Side-chain changes in a minibinder against carboxymuconolactone decarboxylase

The target is carboxymuconolactone decarboxylase: MELSPMELFQKEAPECAAAFNSLIQALIAREGLDQKTKQLIYIAMKTAMGDDRAVRAHLPMAKALGATREEMVDAVLLTLTVSGISGVLKVLPHIVEMYDTK

The starting binder is: GIPQVEKEFKKVYEEAAAKLKNENDKKIAEDMYELTVARIRNSTLSDEGLLEELFDYMTEAVNEAQMWATPQLQEAVKAFYEFFERKLEEARAS

Modelled complex:
């Protein structure tokens, strides 16, 4: 049984991992944006970085908060203005897959 | 074979989902399960290649859940990860 990357981080630097988790919890607790909007922004940031694997993991989280297919697509399309087409082409099929499954 | 993997994964999902109380967590786990089943049914990869892809997905899912999800959802996602790790190890050992 291998440690996941986050578990390895926690083992190697438990105080840094605890601080990082506290930061995440503080960001979740902020009320300036609703949780759906936070997830859509995070998905857009990861799309811009080309990190479609992180996006795949977050799509169900955003959908559970009520994000529609159109909202997901728009969030991803905005990244064309800063990062070009590469991330968008990686991520759009994952959105289609999620909303077209069953 | 792969049909047996799908059947066994359904049991893992059902056991994990039964422990979830939060409705958003249940929706997330259900969507993950349905996506995984769709990937299994629609794959053109070899059995090992499919299991590698599914394990890669579950690795990212565990990592993101450990940062962003409730502890209960983290546990469910970890169970999915452990299942596909076992199946990939079994496929490589044969």
């Amino acid at each position: 049984m291998e440690l996941s990357p986050m578990e390895l981080f926690q083992k190697e630097a438990p105080e840094c991992a605890a601080a990082f988790n506290s930061l995440i919890q503080a960001l979740i607790a902020r009320e300036g944006l609703d949780q759906k909007t936070k997830q859509l922004i995070y998905i857009a940031m990861k799309t811009a970085m080309g990190d479609d694997r992180a996006v795949r993991a977050h799509l169900p989280m955003a959908k559970a908060l009520g994000a529609t297919r159109e909202e997901m697509v728009d969030a991803v399309l905005l990244t064309l203005t800063v990062s070009g087409i590469s991330g968008v082409l990686k991520v759009l099929p994952h959105i289609v897959e999620m909303y077209d499954t069953k | 074979g792969i049909p047996q993997v799908e059947k066994e994964f359904k049991k893992v999902y059902e056991e994990a989902a039964a422990k979830l109380k939060n409705e958003n967590d249940k929706k997330i786990a259900e969507d993950m399960y349905e996506l995984t089943v769709a990937r299994i049914r629609n794959s053109t990869l070899s059995d090992e290649g499919l299991l590698e892809e599914l394990f890669d997905y579950m690795t990212e899912a565990v990592n993101e859940a450990q940062m962003w999800a409730t502890p209960q959802l983290q546990e469910a996602v970890k169970a999915f990860y452990e299942f596909f790790e076992r199946k990939l190890e079994e496929a490589r050992a044969s």

All structures, and all gains, losses and neutral effects described here, are computed predictions rather than measurements.

The first mutant, E34->V in binder helix 2, is predicted to leave the stability of the complex about the same. The glutamate only grazes target T101 and K102, whereas valine rests against T101. This contact with the target's tail brings no net benefit, and the starting binder remains the running best.

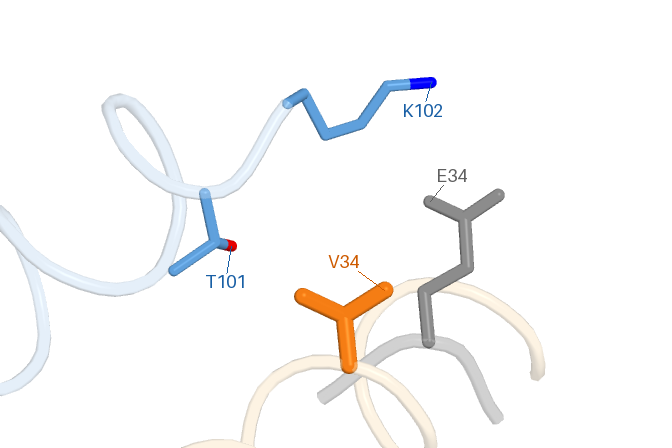
E34->V near target T101 and K102, with the old side chain in gray, the new one in orange and target residues in blue. The close-ups each come from a single predicted structure, whose polar contacts are dashed; the description keeps to bonds found in a majority of the models.

D31->N + E60->Q is predicted to stabilize the complex greatly, and becomes the running best. In helix 2, binder position 31 trades a salt bridge with target K63 for a hydrogen bond to the backbone of target P60 and packing against target P60, K63 and M98. In helix 3, binder Q60 keeps the contact with target R53, adds target A54 and no longer holds a negative charge near target D51. Both the new hydrogen bond and the relief of repulsion may help, but their shares cannot be separated.

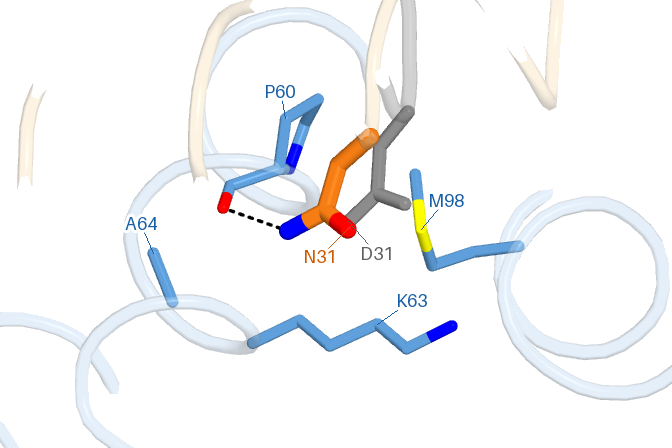
D31->N with target P60, K63, A64 and M98.

On this new background, K27->Q has little predicted effect and is not kept. Lysine and glutamine both lie against target A64, which suggests that this contact does not need a charge.

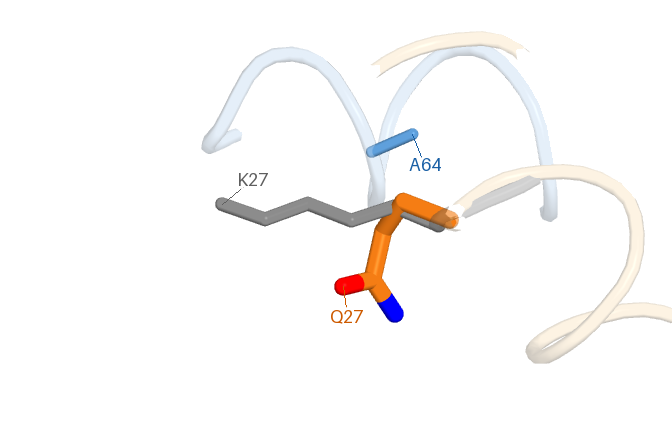
K27->Q beside target A64.

The pair N31->E + M67->Y is predicted to destabilize the complex. Binder E31 restores the salt bridge to target K63 but gives up the hydrogen bond to target P60. Binder Y67 touches target M6 and F20, as methionine does, and also reaches target I24. The backbone bond may be worth more than the salt bridge, although the bulkier ring could also be responsible.

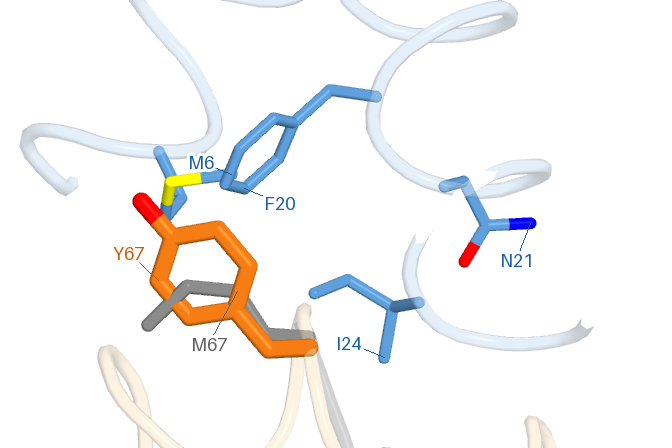
M67->Y among target M6, F20, N21 and I24.

With D56->T + Q60->F, predicted stability stays level with the running best, which is retained. Threonine loses the salt bridge to target R53, while phenylalanine still lies against that arginine but leaves target A54. A new salt bridge between binder E53 and target R56 may offset these losses.

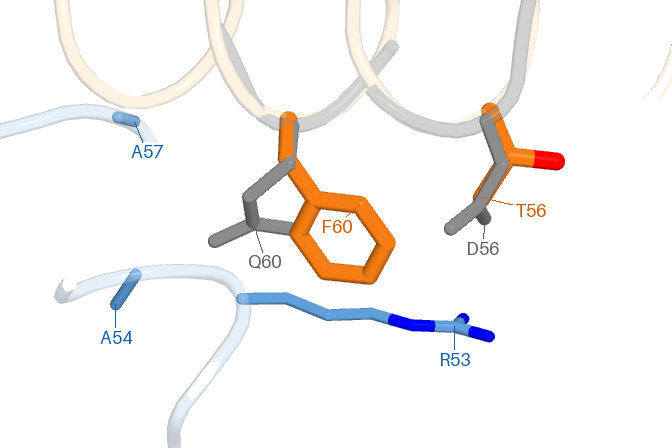
D56->T + Q60->F with target R53, A54 and A57.

Destabilization is predicted for Q60->K + N63->I. Binder K60 gains a salt bridge to target D51 and keeps its packing. Binder N63 contacts target M6 and hydrogen-bonds to its backbone, whereas isoleucine, whose side chain cannot make that bond, sits against target P5. Losing the bond plausibly outweighs the new charge pair, but neither change is tested alone.

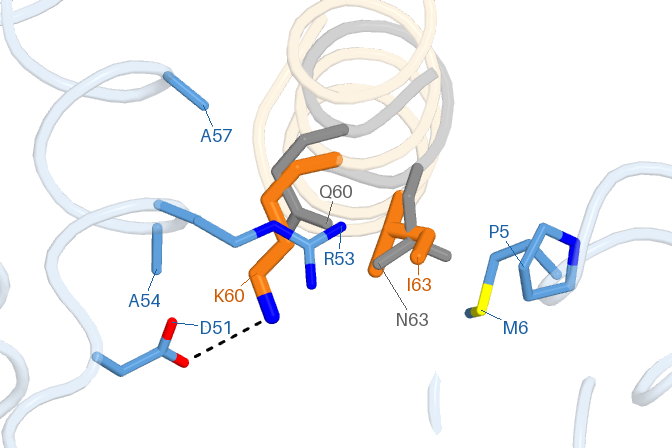
Q60->K + N63->I with target P5, M6, D51, R53, A54 and A57.

R39->K + A65->Q is also predicted to destabilize the complex. Like arginine, binder K39 pairs with target E97 while lying near the positive target R56. Binder A65 just brushes target M61, and glutamine finds no lasting partner. Binder Q66 loses a hydrogen bond to target S4, but the contacts offer no clear explanation.

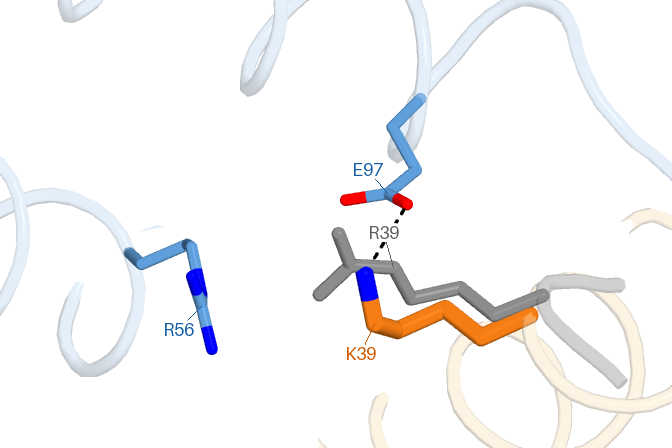
R39->K with target R56 and E97.

The single change Y81->R, in helix 4, is predicted to stabilize the complex and joins D31->N + E60->Q in the running best. Tyrosine hydrogen-bonds to the backbone of target E2, whereas arginine forms a salt bridge with target E7, taking over from binder K78. Binder T59 and V62 gain contacts with target S4 and E7, respectively, and binder E53 pairs with target R56, though binder Q66 loses its bond to target S4. A long, positive side chain appears to suit the target's acidic N-terminal segment and may help it settle against helix 3.

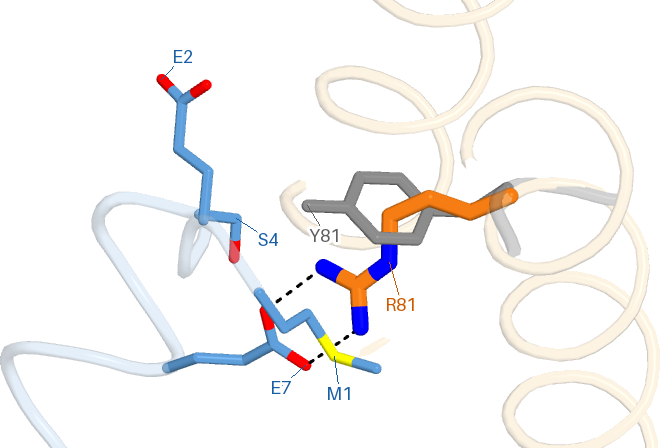
Y81->R with target M1, E2, S4 and E7.

K78->R is predicted to be neutral and is not carried forward. Binder K78 now has only marginal contact with target E7, and arginine re-forms the salt bridge. With binder R81 already engaging that glutamate, another positive partner may add little.

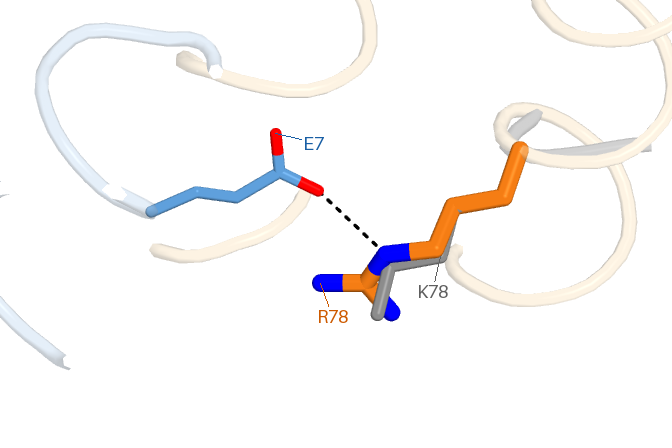
K78->R beside target E7.

For R81->Y + E85->D, the prediction is a less stable complex. The restored tyrosine lies against target M1 instead of pairing with target E7, and the shorter aspartate loses the contact that binder E85 makes with target M1. Binder K78 regains its salt bridge, but binder T59, V62 and N63 lose packing against target S4 and E7. This fits a benefit from binder R81, although the aspartate may add to the loss.

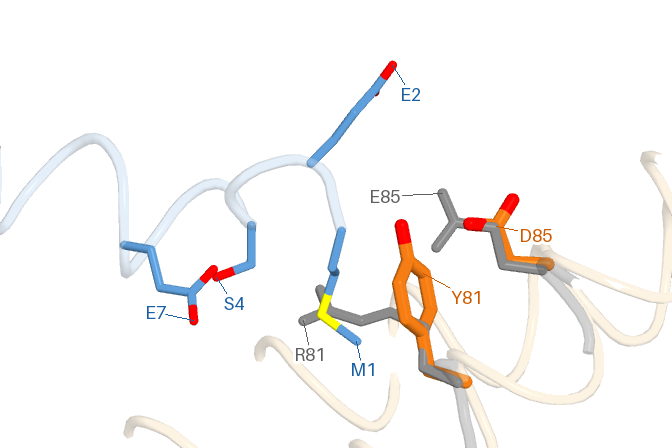
R81->Y + E85->D with target M1, E2, S4 and E7.

W68->Y, in helix 3, is predicted neither to stabilize nor to destabilize the complex, so tryptophan stays. It nestles against target I24, I28, Y42 and H58, and tyrosine keeps all of these but I28. Binder E64 also gains a hydrogen bond to target Y42, and binder M67 reaches target I24. A smaller aromatic ring seems sufficient for this largely hydrophobic patch.

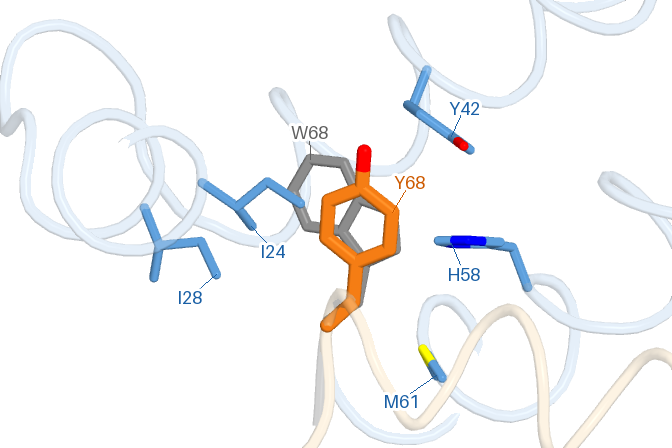
W68->Y among target I24, I28, Y42, H58 and M61.

The mutant N31->L + R39->Y roughly matches the running best in predicted stability and does not replace it. Leucine loses the hydrogen bond to target P60 but covers target P60, K63 and A64. Tyrosine still touches target E97, giving up both the salt bridge and the like charge near target R56. Gains and losses may cancel at each site, or between the two.

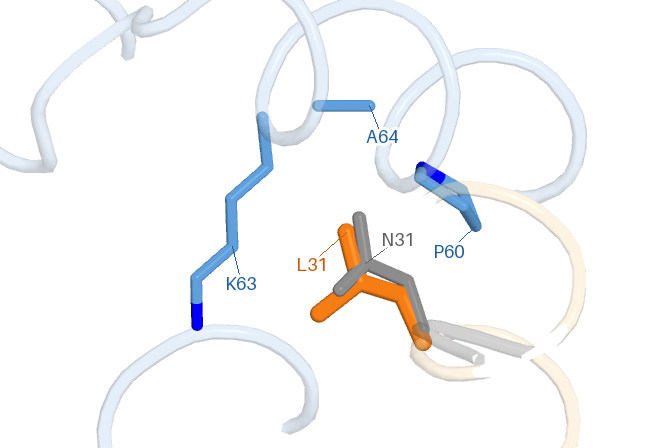
N31->L with target P60, K63 and A64.

E53->Y + E64->Q is predicted to destabilize the complex. Binder Y53 replaces a salt bridge to target R56 with a hydrogen bond and packing, and removes a like charge near target E97. Binder Q64 keeps the hydrogen bond to target H58 but loses contact with target A54. Removing two acids that face an arginine-bearing target helix may weaken electrostatic attraction, though the cost cannot be assigned to either change.

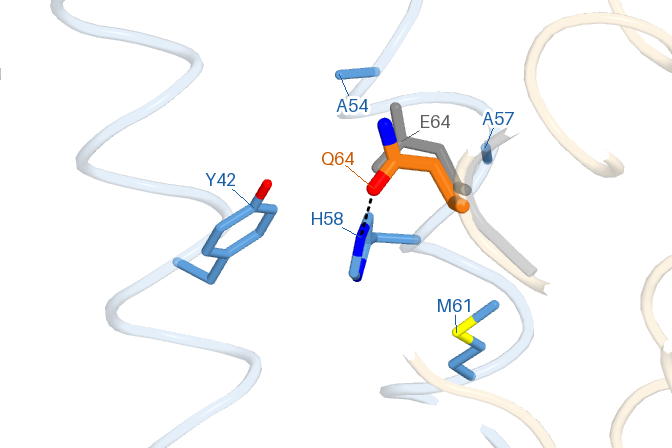
E64->Q with target Y42, A54, A57, H58 and M61.

On its own, R39->K makes no appreciable difference to predicted stability and is set aside. Either side chain pairs with target E97 and sits near target R56. This points to A65->Q as the likelier cause of the earlier loss, perhaps through crowding, although the running best has changed in between.

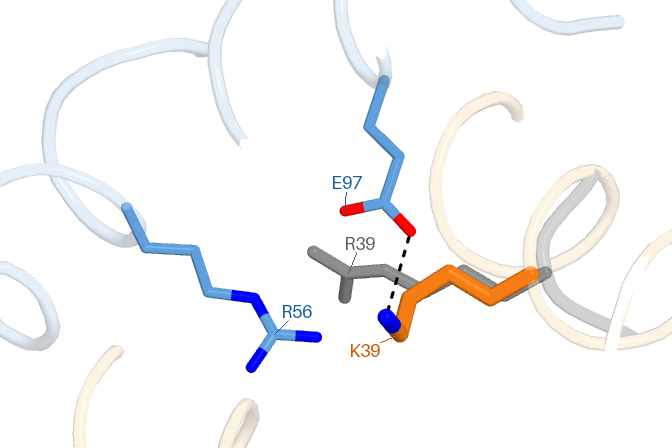
R39->K beside target R56 and E97.

W68->Q is predicted to destabilize the complex severely. Glutamine hydrogen-bonds to target Q39 and still touches target H58, but it loses target I24, I28 and Y42. Since tyrosine is tolerated here, the likely cause is the loss of a broad aromatic surface, which the new polar contact cannot replace.

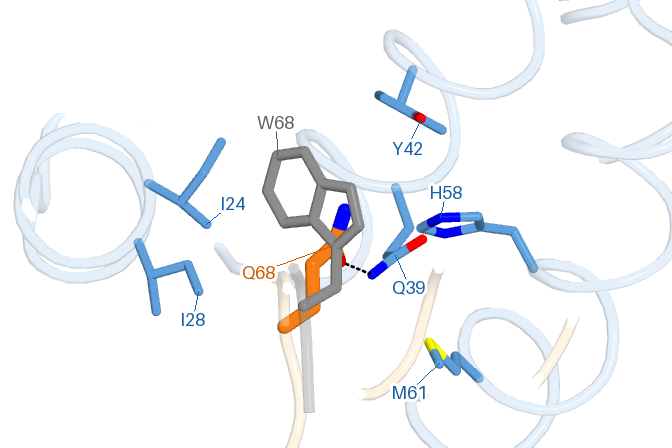
W68->Q among target I24, I28, Q39, Y42, H58 and M61.

The charge reversal E85->K leaves predicted stability essentially unchanged and is not adopted. Packing against target M1 gives way to a salt bridge with target E2. The two interactions may be of similar value at this probably mobile end of the target.

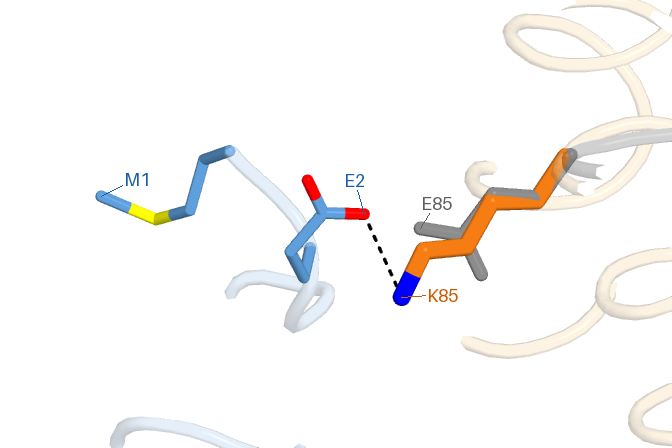
E85->K with target M1 and E2.

The best design overall carries D31->N + E60->Q + Y81->R and is predicted to form a far more stable complex than the starting binder, with a confidently modelled interface. Its sequence is: GIPQVEKEFKKVYEEAAAKLKNENDKKIAENMYELTVARIRNSTLSDEGLLEELFDYMTQAVNEAQMWATPQLQEAVKAFREFFERKLEEARAS

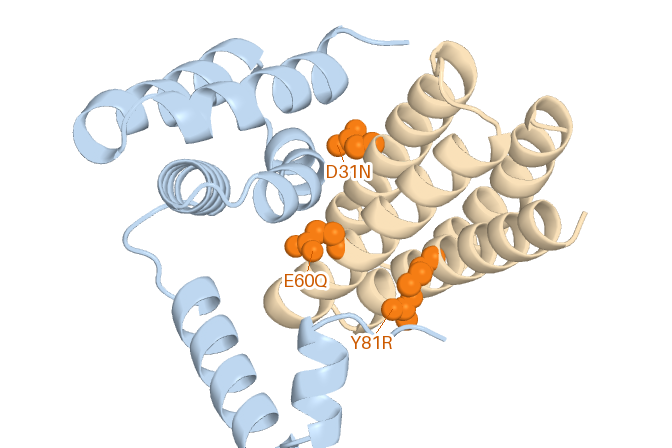
The whole final complex, with the target in pale blue, the binder in pale orange and the side chains that differ from the start as orange spheres.

Against this target, the predictions favor an aromatic residue, tryptophan or tyrosine, at binder position 68 to cover target I24, Y42 and H58, alongside binder M67 against target M6 and F20. They favor arginine at binder position 81, paired with target E7. They also favor uncharged residues at binder positions 31 and 60, where asparagine bonds to the backbone of target P60 and glutamine avoids repelling target D51, although that benefit is seen only for the two together. Binder positions 27, 34, 39, 78 and 85 tolerate the single changes tried.

The clearest thing to avoid is trading the ring at binder position 68 for a polar side chain such as glutamine. Less certainly, because the evidence comes from paired changes, the predictions favor keeping binder N63 for its bond to the backbone of target M6, the acidic binder E53 and E64 opposite target R56 and H58, and the small binder A65. An added salt bridge is no assurance of a gain, as the mutants that introduce one at binder position 31, 60, 78 or 85 are not predicted to stabilize the complex.